Researcher: The target is bacterial small ribosomal subunit protein bS20: MPNIRSAEKQLRASRRKAERNKAAISRIKTETKKFLMYLNAKDVNSAKTQISLVSSLLDKAAKKNIIHSNTASRKKSRLMKKLSLVESQSSATQA

The starting minibinder is: DEERERLEQERDMLEFDIEDDADDIPLNVLLIANTARELAEGGGITAEQAARQIRAYARAIDSNVRRIARHLRALERVEERLRQ

A model of the two together, with the target as the first chain:
Amino acid sequence: MPNIRSAEKQLRASRRKAERNKAAISRIKTETKKFLMYLNAKDVNSAKTQISLVSSLLDKAAKKNIIHSNTASRKKSRLMKKLSLVESQSSATQA
Amino acid sequence: DEERERLEQERDMLEFDIEDDADDIPLNVLLIANTARELAEGGGITAEQAARQIRAYARAIDSNVRRIARHLRALERVEERLRQ
Repeated sequence: MPNIRSAEKQLRASRRKAERNKAAISRIKTETKKFLMYLNAKDVNSAKTQISLVSSLLDKAAKKNIIHSNTASRKKSRLMKKLSLVESQSSATQA
Repeated sequence: DEERERLEQERDMLEFDIEDDADDIPLNVLLIANTARELAEGGGITAEQAARQIRAYARAIDSNVRRIARHLRALERVEERLRQ
């Protein structure tokens, strides 16, 4: 049977995991906001760099089961669609 | 136990999905406003391009709202099970 000290170690490990998961989610939110700020400013080049970072963070979170893989795929697809729509507007302006 | 941990993980994932869709709505609205402004100011976007973009953002908002409603119902069920 596990003793009280074993149960305490398991609880501490669970809390550390929860904090790491919260940090991962917080970073995804922060970097997504930067991407959207670039889109609002029509800075397509910065948005392209930023979406690569956000996509990587989403994939890592899905791999760690912090978010569903379907959630990661959907969020990436939505961000890419926003970029594509803004990029076509910016390209027309440049031409 | 394992079931409780699974339910807590599902709750956390549902909360993420709800917040993601909720945060997406005002940004879609902003993009609509920006597209309309670009068309009005003669910024090189055609009326056809503007309509296509605005329609796409409006459909995204509709999707956001439908998913939030569905996930809120799922979240309620998960939270009820966690209280048991």

Modeller: Every structure and change in binding discussed here is predicted, not measured.

Researcher: Binder Asp17 hydrogen-bonds to target Thr71 and rests against it. What is the net effect of arginine in place of Asp17?

Modeller: A large net loss in predicted binding. No reliable pose emerges, so there are no new contacts to read. A long, positive side chain probably suits this spot poorly, with target Arg74 nearby.

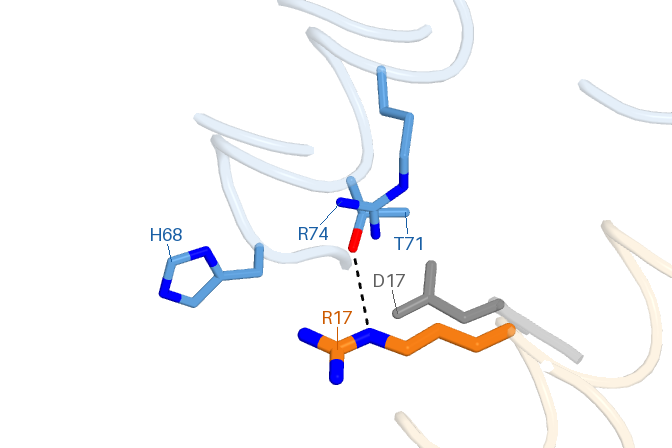
Arginine (orange) in place of binder Asp17 (gray), with target His68, Thr71 and Arg74 (blue). Each close-up shows one of several predicted models, with close polar atoms joined by dashes; the description keeps to bonds found in a majority of the models.

Researcher: Binder Glu38 forms a salt bridge with target Lys42 and lies against Gln89. True or false: relative to the incumbent, the best design so far, glycine in place of Glu38 favors binding.

Modeller: False; predicted binding is about the same, and the starting design stays. Glycine makes no lasting target contact, which suggests the glutamate's interactions add little.

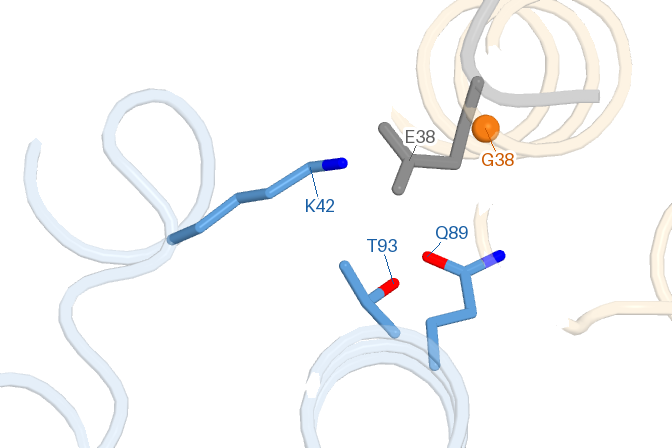
Glycine in place of binder Glu38, with target Lys42, Gln89 and Thr93.

Researcher: Binder Gln9 hydrogen-bonds to the backbone of target Asn65. Does phenylalanine in place of Gln9 strengthen, weaken or preserve binding?

Modeller: Weakens, by this estimate. The ring meets target Ile66 and His68 but cannot supply that hydrogen bond. Binder Met13 also loses its packing against target Asn65 and Ile66, as does binder Asp17 against target Thr71, so the ring may unsettle its neighbors.

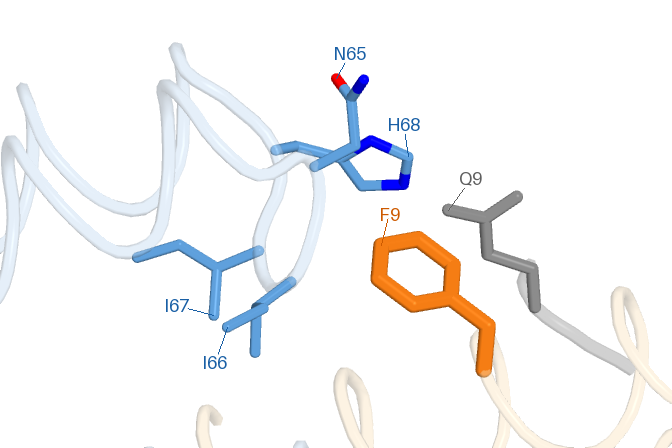
Phenylalanine in place of binder Gln9, with target Asn65 through His68.

Researcher: Binder Met13 lies along the target loop from Asn65 to His68, where binder Gln9 also bonds. Are serine in place of Gln9 and threonine in place of Met13 together a help, a hindrance or neither?

Modeller: A predicted hindrance. Serine has no steady partner, threonine only grazes target His68, and binder Asn34 loses its hydrogen bond to target Asn40. Both replacements may be too short to engage the loop, though their effects cannot be separated.

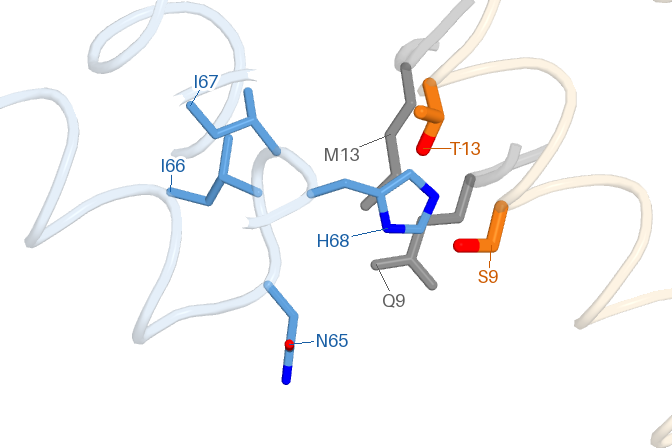
Serine and threonine in place of binder Gln9 and Met13, with target Asn65 through His68.

Researcher: Binder Asn28 hydrogen-bonds to target Lys82. Categorise histidine in place of Asn28: affinity-enhancing, affinity-reducing or affinity-neutral.

Modeller: Affinity-reducing, as modelled. Histidine leans against that lysine without the hydrogen bond. The smaller amide probably positions an acceptor better than the ring does.

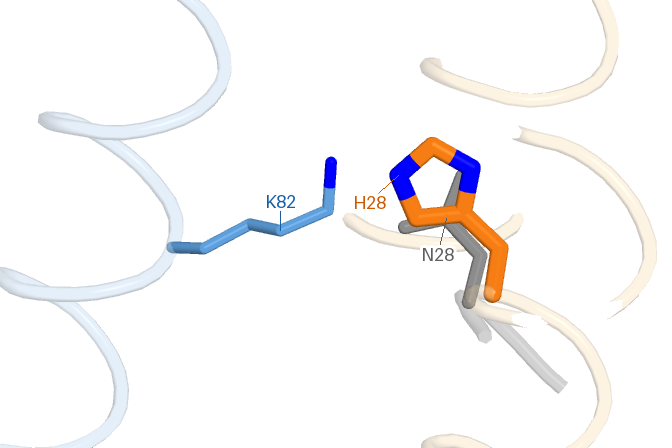
Histidine in place of binder Asn28, with target Lys82.

Researcher: Binder Glu38 contacts target Lys42 and Gln89, while Gly43, in a binder loop, brushes target Thr93. What is the net effect of valine in place of Glu38 with histidine in place of Gly43?

Modeller: Essentially no net effect is predicted, so neither is kept. Neither new residue holds a target contact. Elsewhere, binder Asp24 gains a salt bridge to target Arg78 and binder Asn34 loses its bond to target Asn40, changes that may offset each other.

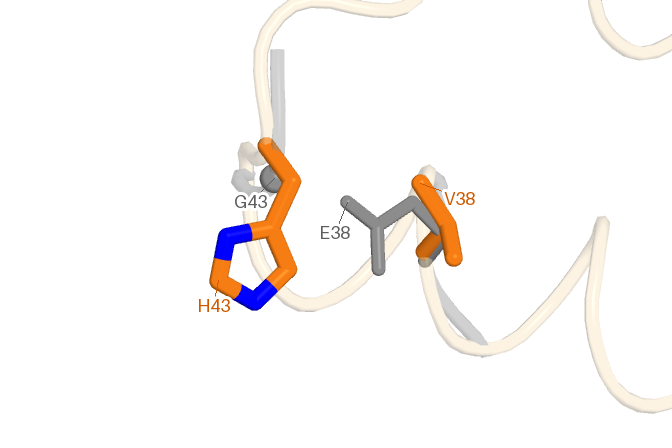
Valine and histidine in place of binder Glu38 and Gly43, with the old binder overlaid on the new pose.

Researcher: Ala60, on the binder's second helix, has no stable target contact. True or false: glutamine in place of Ala60 favors binding.

Modeller: True, by prediction, and this variant becomes the incumbent. Glutamine lies against target Arg78 and hydrogen-bonds to target Lys82. It apparently spans a gap that alanine cannot, bringing an acceptor to a positively charged patch.

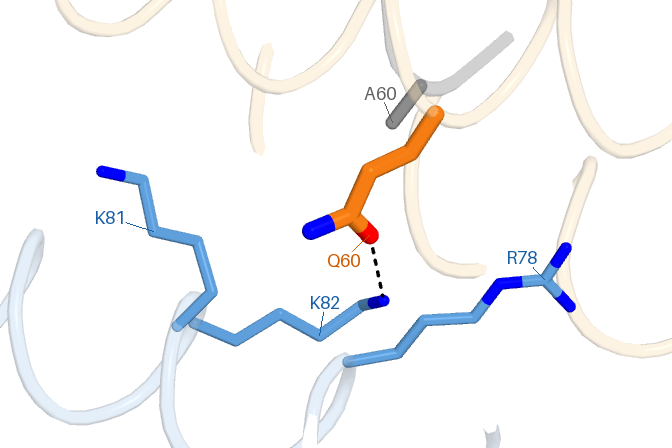
Glutamine in place of binder Ala60, with target Arg78, Lys81 and Lys82.

Researcher: On the same helix, Ala56 lightly touches target Lys81 and Leu85. What is your best estimate for arginine in place of Ala56?

Modeller: It greatly weakens binding, by this estimate. Arginine finds no steady partner and the pose shifts. Binder Asp17 gains a salt bridge to target Arg74, and binder Asp20 and Asp24 to target Arg78, which loses its bond to binder Ser63. A bulky cation probably fits badly so near target Lys81.

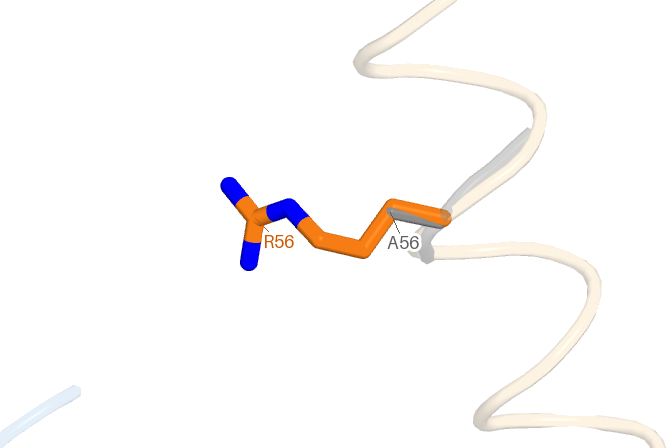
Arginine in place of binder Ala56, with the old binder overlaid on the new pose.

Researcher: Binder Asp24 forms a salt bridge with target Lys82. What is your verdict on asparagine in place of Asp24: help, hindrance or neither?

Modeller: Neither, really, in the prediction, so the incumbent stays. Asparagine merely skims target Lys75, while binder Asp23 gains a salt bridge to target Lys29. Either that compensates, or the charge at position 24 is dispensable.

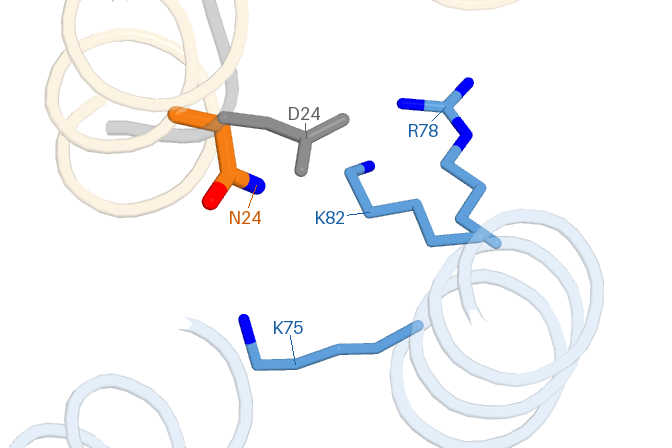
Asparagine in place of binder Asp24, with target Lys75, Arg78 and Lys82.

Researcher: Binder Leu30 rests on target Asn40, and binder Gln49 grazes target Ser88 and Ala92. How would you categorise arginine in place of Leu30 with leucine in place of Gln49?

Modeller: Roughly affinity-neutral, as computed, and neither carries forward. Arginine still rests on target Asn40, and leucine only brushes target Gln89 and Ala92. These positions seem peripheral enough to tolerate quite different chemistry.

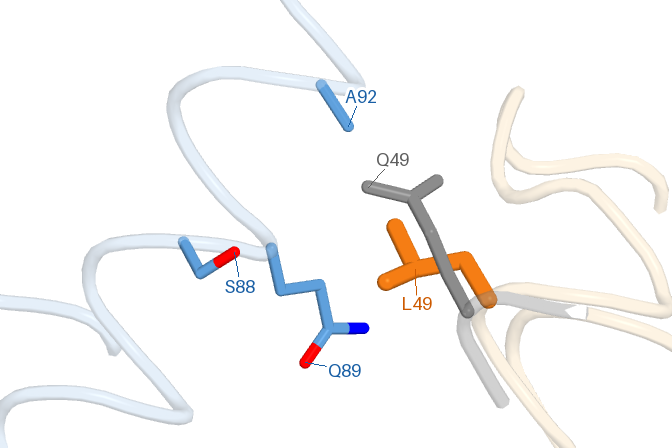
Leucine in place of binder Gln49, with target Ser88, Gln89 and Ala92.

Researcher: Binder Met13 still covers target Asn65 through His68, and binder Gln49 just reaches target Ser88 and Ala92. What is the net effect of isoleucine in place of Met13 with lysine in place of Gln49?

Modeller: A large net loss in predicted binding. Isoleucine keeps only target His68, and lysine scarcely meets target Ser88. As with threonine, a shorter side chain branched near the backbone may fail to follow the loop, although the lysine could share the blame.

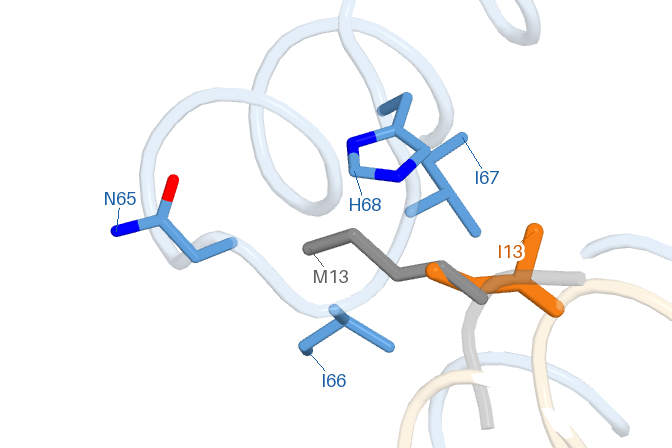
Isoleucine in place of binder Met13, with target Asn65 through His68.

Researcher: Unlike Met13 on that loop, binder Thr35 has no regular target contact. True or false: lysine in place of Met13 with valine in place of Thr35 favors binding.

Modeller: True, as modelled, and both mutations join Gln60 in the incumbent. Lysine covers target Asn65 through His68 and hydrogen-bonds to Asn65, though binder Gln9 loses its bond to that residue's backbone. Valine just touches target Gln89. Lysine's long, unbranched chain plausibly mimics methionine while adding a polar tip, but neither mutation is tested alone.

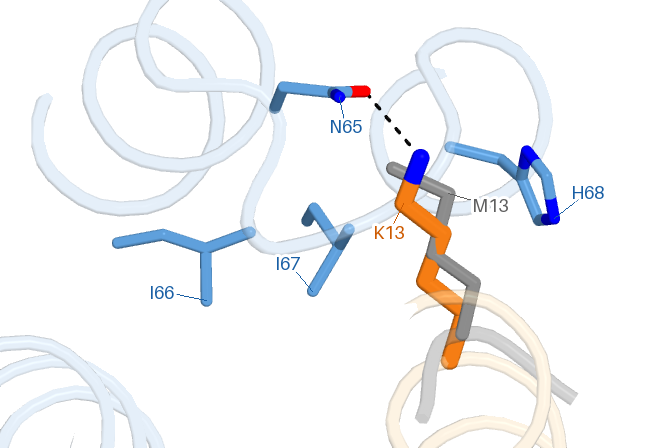
Lysine in place of binder Met13, with target Asn65 through His68.

Researcher: Binder Glu10 hydrogen-bonds to target His68. Binder Arg67 lies against target Arg74, close to its positive charge and that of target Arg78. Does lysine in place of Glu10 with threonine in place of Arg67 strengthen, weaken or preserve binding?

Modeller: Weakens, by this estimate. Lysine has no lasting contact. Threonine touches and hydrogen-bonds to target Arg74, and binder Asp21 and Asp24 gain salt bridges to target Arg74 and Arg78, respectively. Losing the histidine bond may outweigh the relief of repulsion, but the pairing leaves that uncertain.

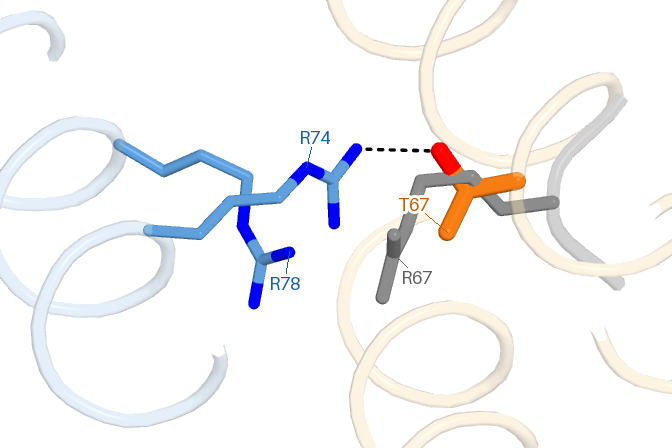
Threonine in place of binder Arg67, with target Arg74 and Arg78.

Researcher: Binder Asp24 pairs with target Lys82, while binder Glu38 now hydrogen-bonds to target Gln89 and sits against it and Thr93. What is your verdict on tryptophan in place of Asp24 with serine in place of Glu38?

Modeller: A major hindrance, by prediction. Tryptophan contacts target Leu36, Arg78, Leu79 and Lys82, while serine holds nothing steadily. The salt bridge goes, as do the contacts of binder Asn34 with target Asn40 and binder Ala56 with target Leu85. Since position 38 tolerates glycine, tryptophan's bulk is the likelier cause.

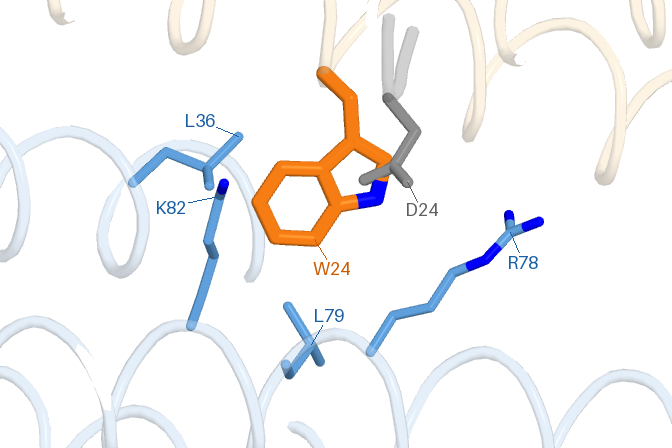
Tryptophan in place of binder Asp24, with target Leu36, Arg78, Leu79 and Lys82.

Researcher: Binder Leu27 sits against target Leu36, and binder Leu31 against target Lys82. Categorise valine in place of Leu27 with phenylalanine in place of Leu31.

Modeller: Affinity-enhancing, as computed, and both enter the incumbent. Valine meets target Leu36 and Lys82, while phenylalanine spreads across target Leu39, Asn40 and Lys82. They sit a helical turn apart, so the smaller residue may leave room for the ring to cover this partly hydrophobic surface. The credit belongs to the pair.

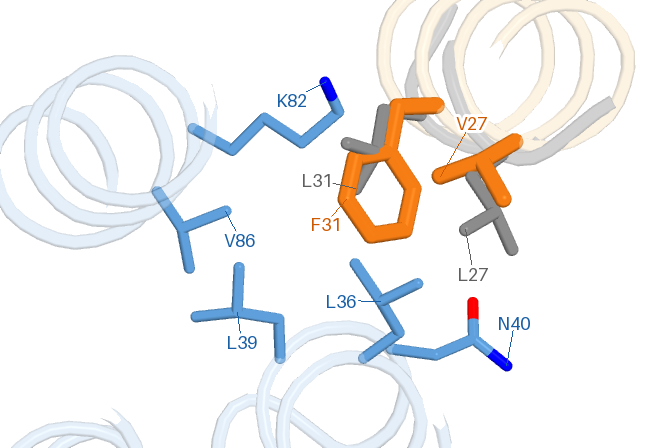
Valine and phenylalanine in place of binder Leu27 and Leu31, with target Leu36, Leu39, Asn40, Lys82 and Val86.

Researcher: Binder Phe16 nestles against target Ile25, Ile67 and Thr71, while binder loop residue Gly44 has no steady partner. What is the net effect of leucine in place of Phe16 with arginine in place of Gly44?

Modeller: A net loss in predicted binding. Leucine retains only target Ile25, arginine grazes target Ala92, and binder Lys13 loses its packing against target Ile66. The aromatic ring probably fills this hydrophobic patch better, though the variant does not isolate it.

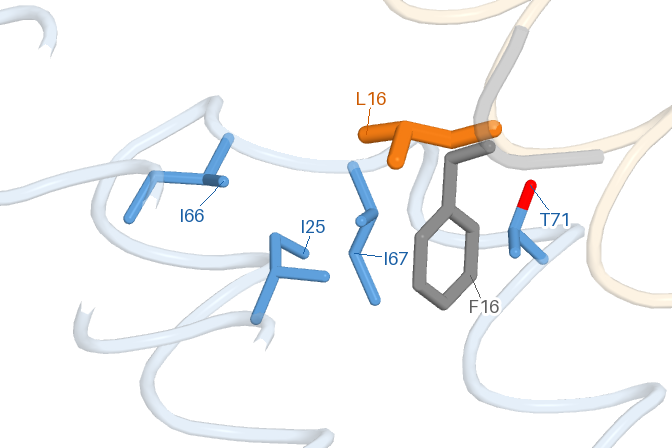
Leucine in place of binder Phe16, with target Ile25, Ile66, Ile67 and Thr71.

Researcher: Binder Asp24 still has its salt bridge to target Lys82. True or false: tyrosine in place of Asp24 favors binding.

Modeller: False; it is predicted to disfavor binding strongly. Tyrosine hydrogen-bonds to target Lys75 and lies against target Leu79 and Lys82. However, binder Val27 and Phe31 lose their packing against that Lys82, and Phe31 also leaves target Asn40. Because asparagine is tolerated here, crowding explains this better than lost charge does.

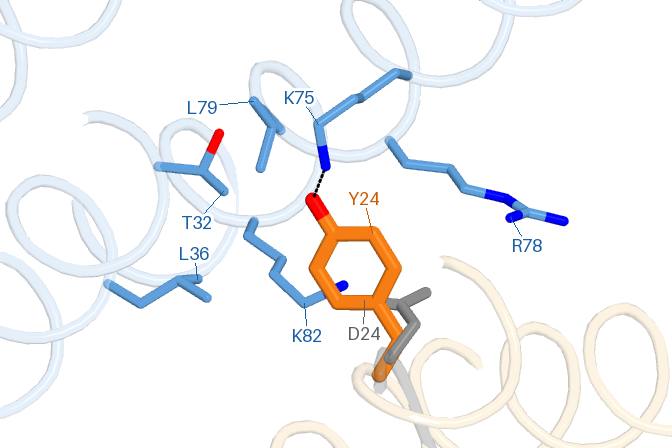
Tyrosine in place of binder Asp24, with target Thr32, Leu36, Lys75, Arg78, Leu79 and Lys82.

Researcher: Which design is best overall?

Modeller: The incumbent, with lysine in place of Met13, valine in place of Leu27, phenylalanine in place of Leu31, valine in place of Thr35 and glutamine in place of Ala60. It is predicted to bind far better than the start, with a confidently modelled interface.

Its sequence is: DEERERLEQERDKLEFDIEDDADDIPVNVLFIANVARELAEGGGITAEQAARQIRAYARQIDSNVRRIARHLRALERVEERLRQ

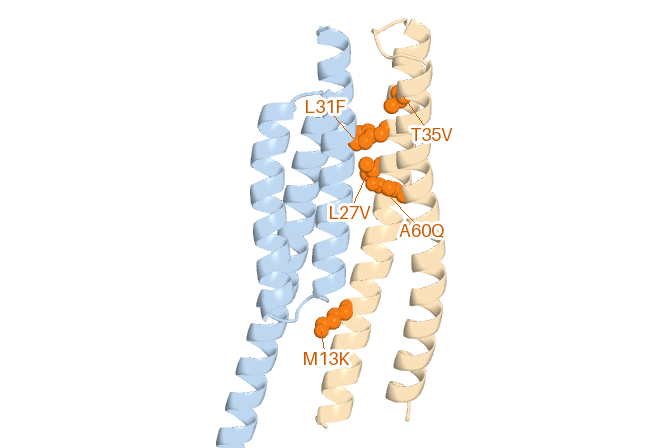
The final complex, with the target pale blue, the binder pale orange and side chains that differ from the start as orange spheres.

Researcher: What does this target want from a binder?

Modeller: The predictions favor an acidic first helix facing the target's basic surface. Binder Glu19, Asp20, Asp21 and Asp24 pair with target Lys29, Lys75, Arg78 and Lys82, respectively, although asparagine also serves at 24. They favor well-placed hydrogen bonds too: binder Asp17 to target Thr71, binder Asn28 and Gln60 to target Lys82, and probably binder Gln9 and Glu10 to target Asn65 and His68.

Paired mutations point, less directly, to a long, unbranched side chain at binder position 13 and phenylalanine at 16, along with valine at 27 and phenylalanine at 31 facing target Leu36 and Leu39. Binder positions 30 and 38 appear more forgiving.

The predictions argue against arginine at binder positions 17 and 56, phenylalanine at 9, histidine at 28, short branched residues at 13 and large aromatics at 24. They favor added bulk where it reaches new target surface and leaves the neighboring contacts intact.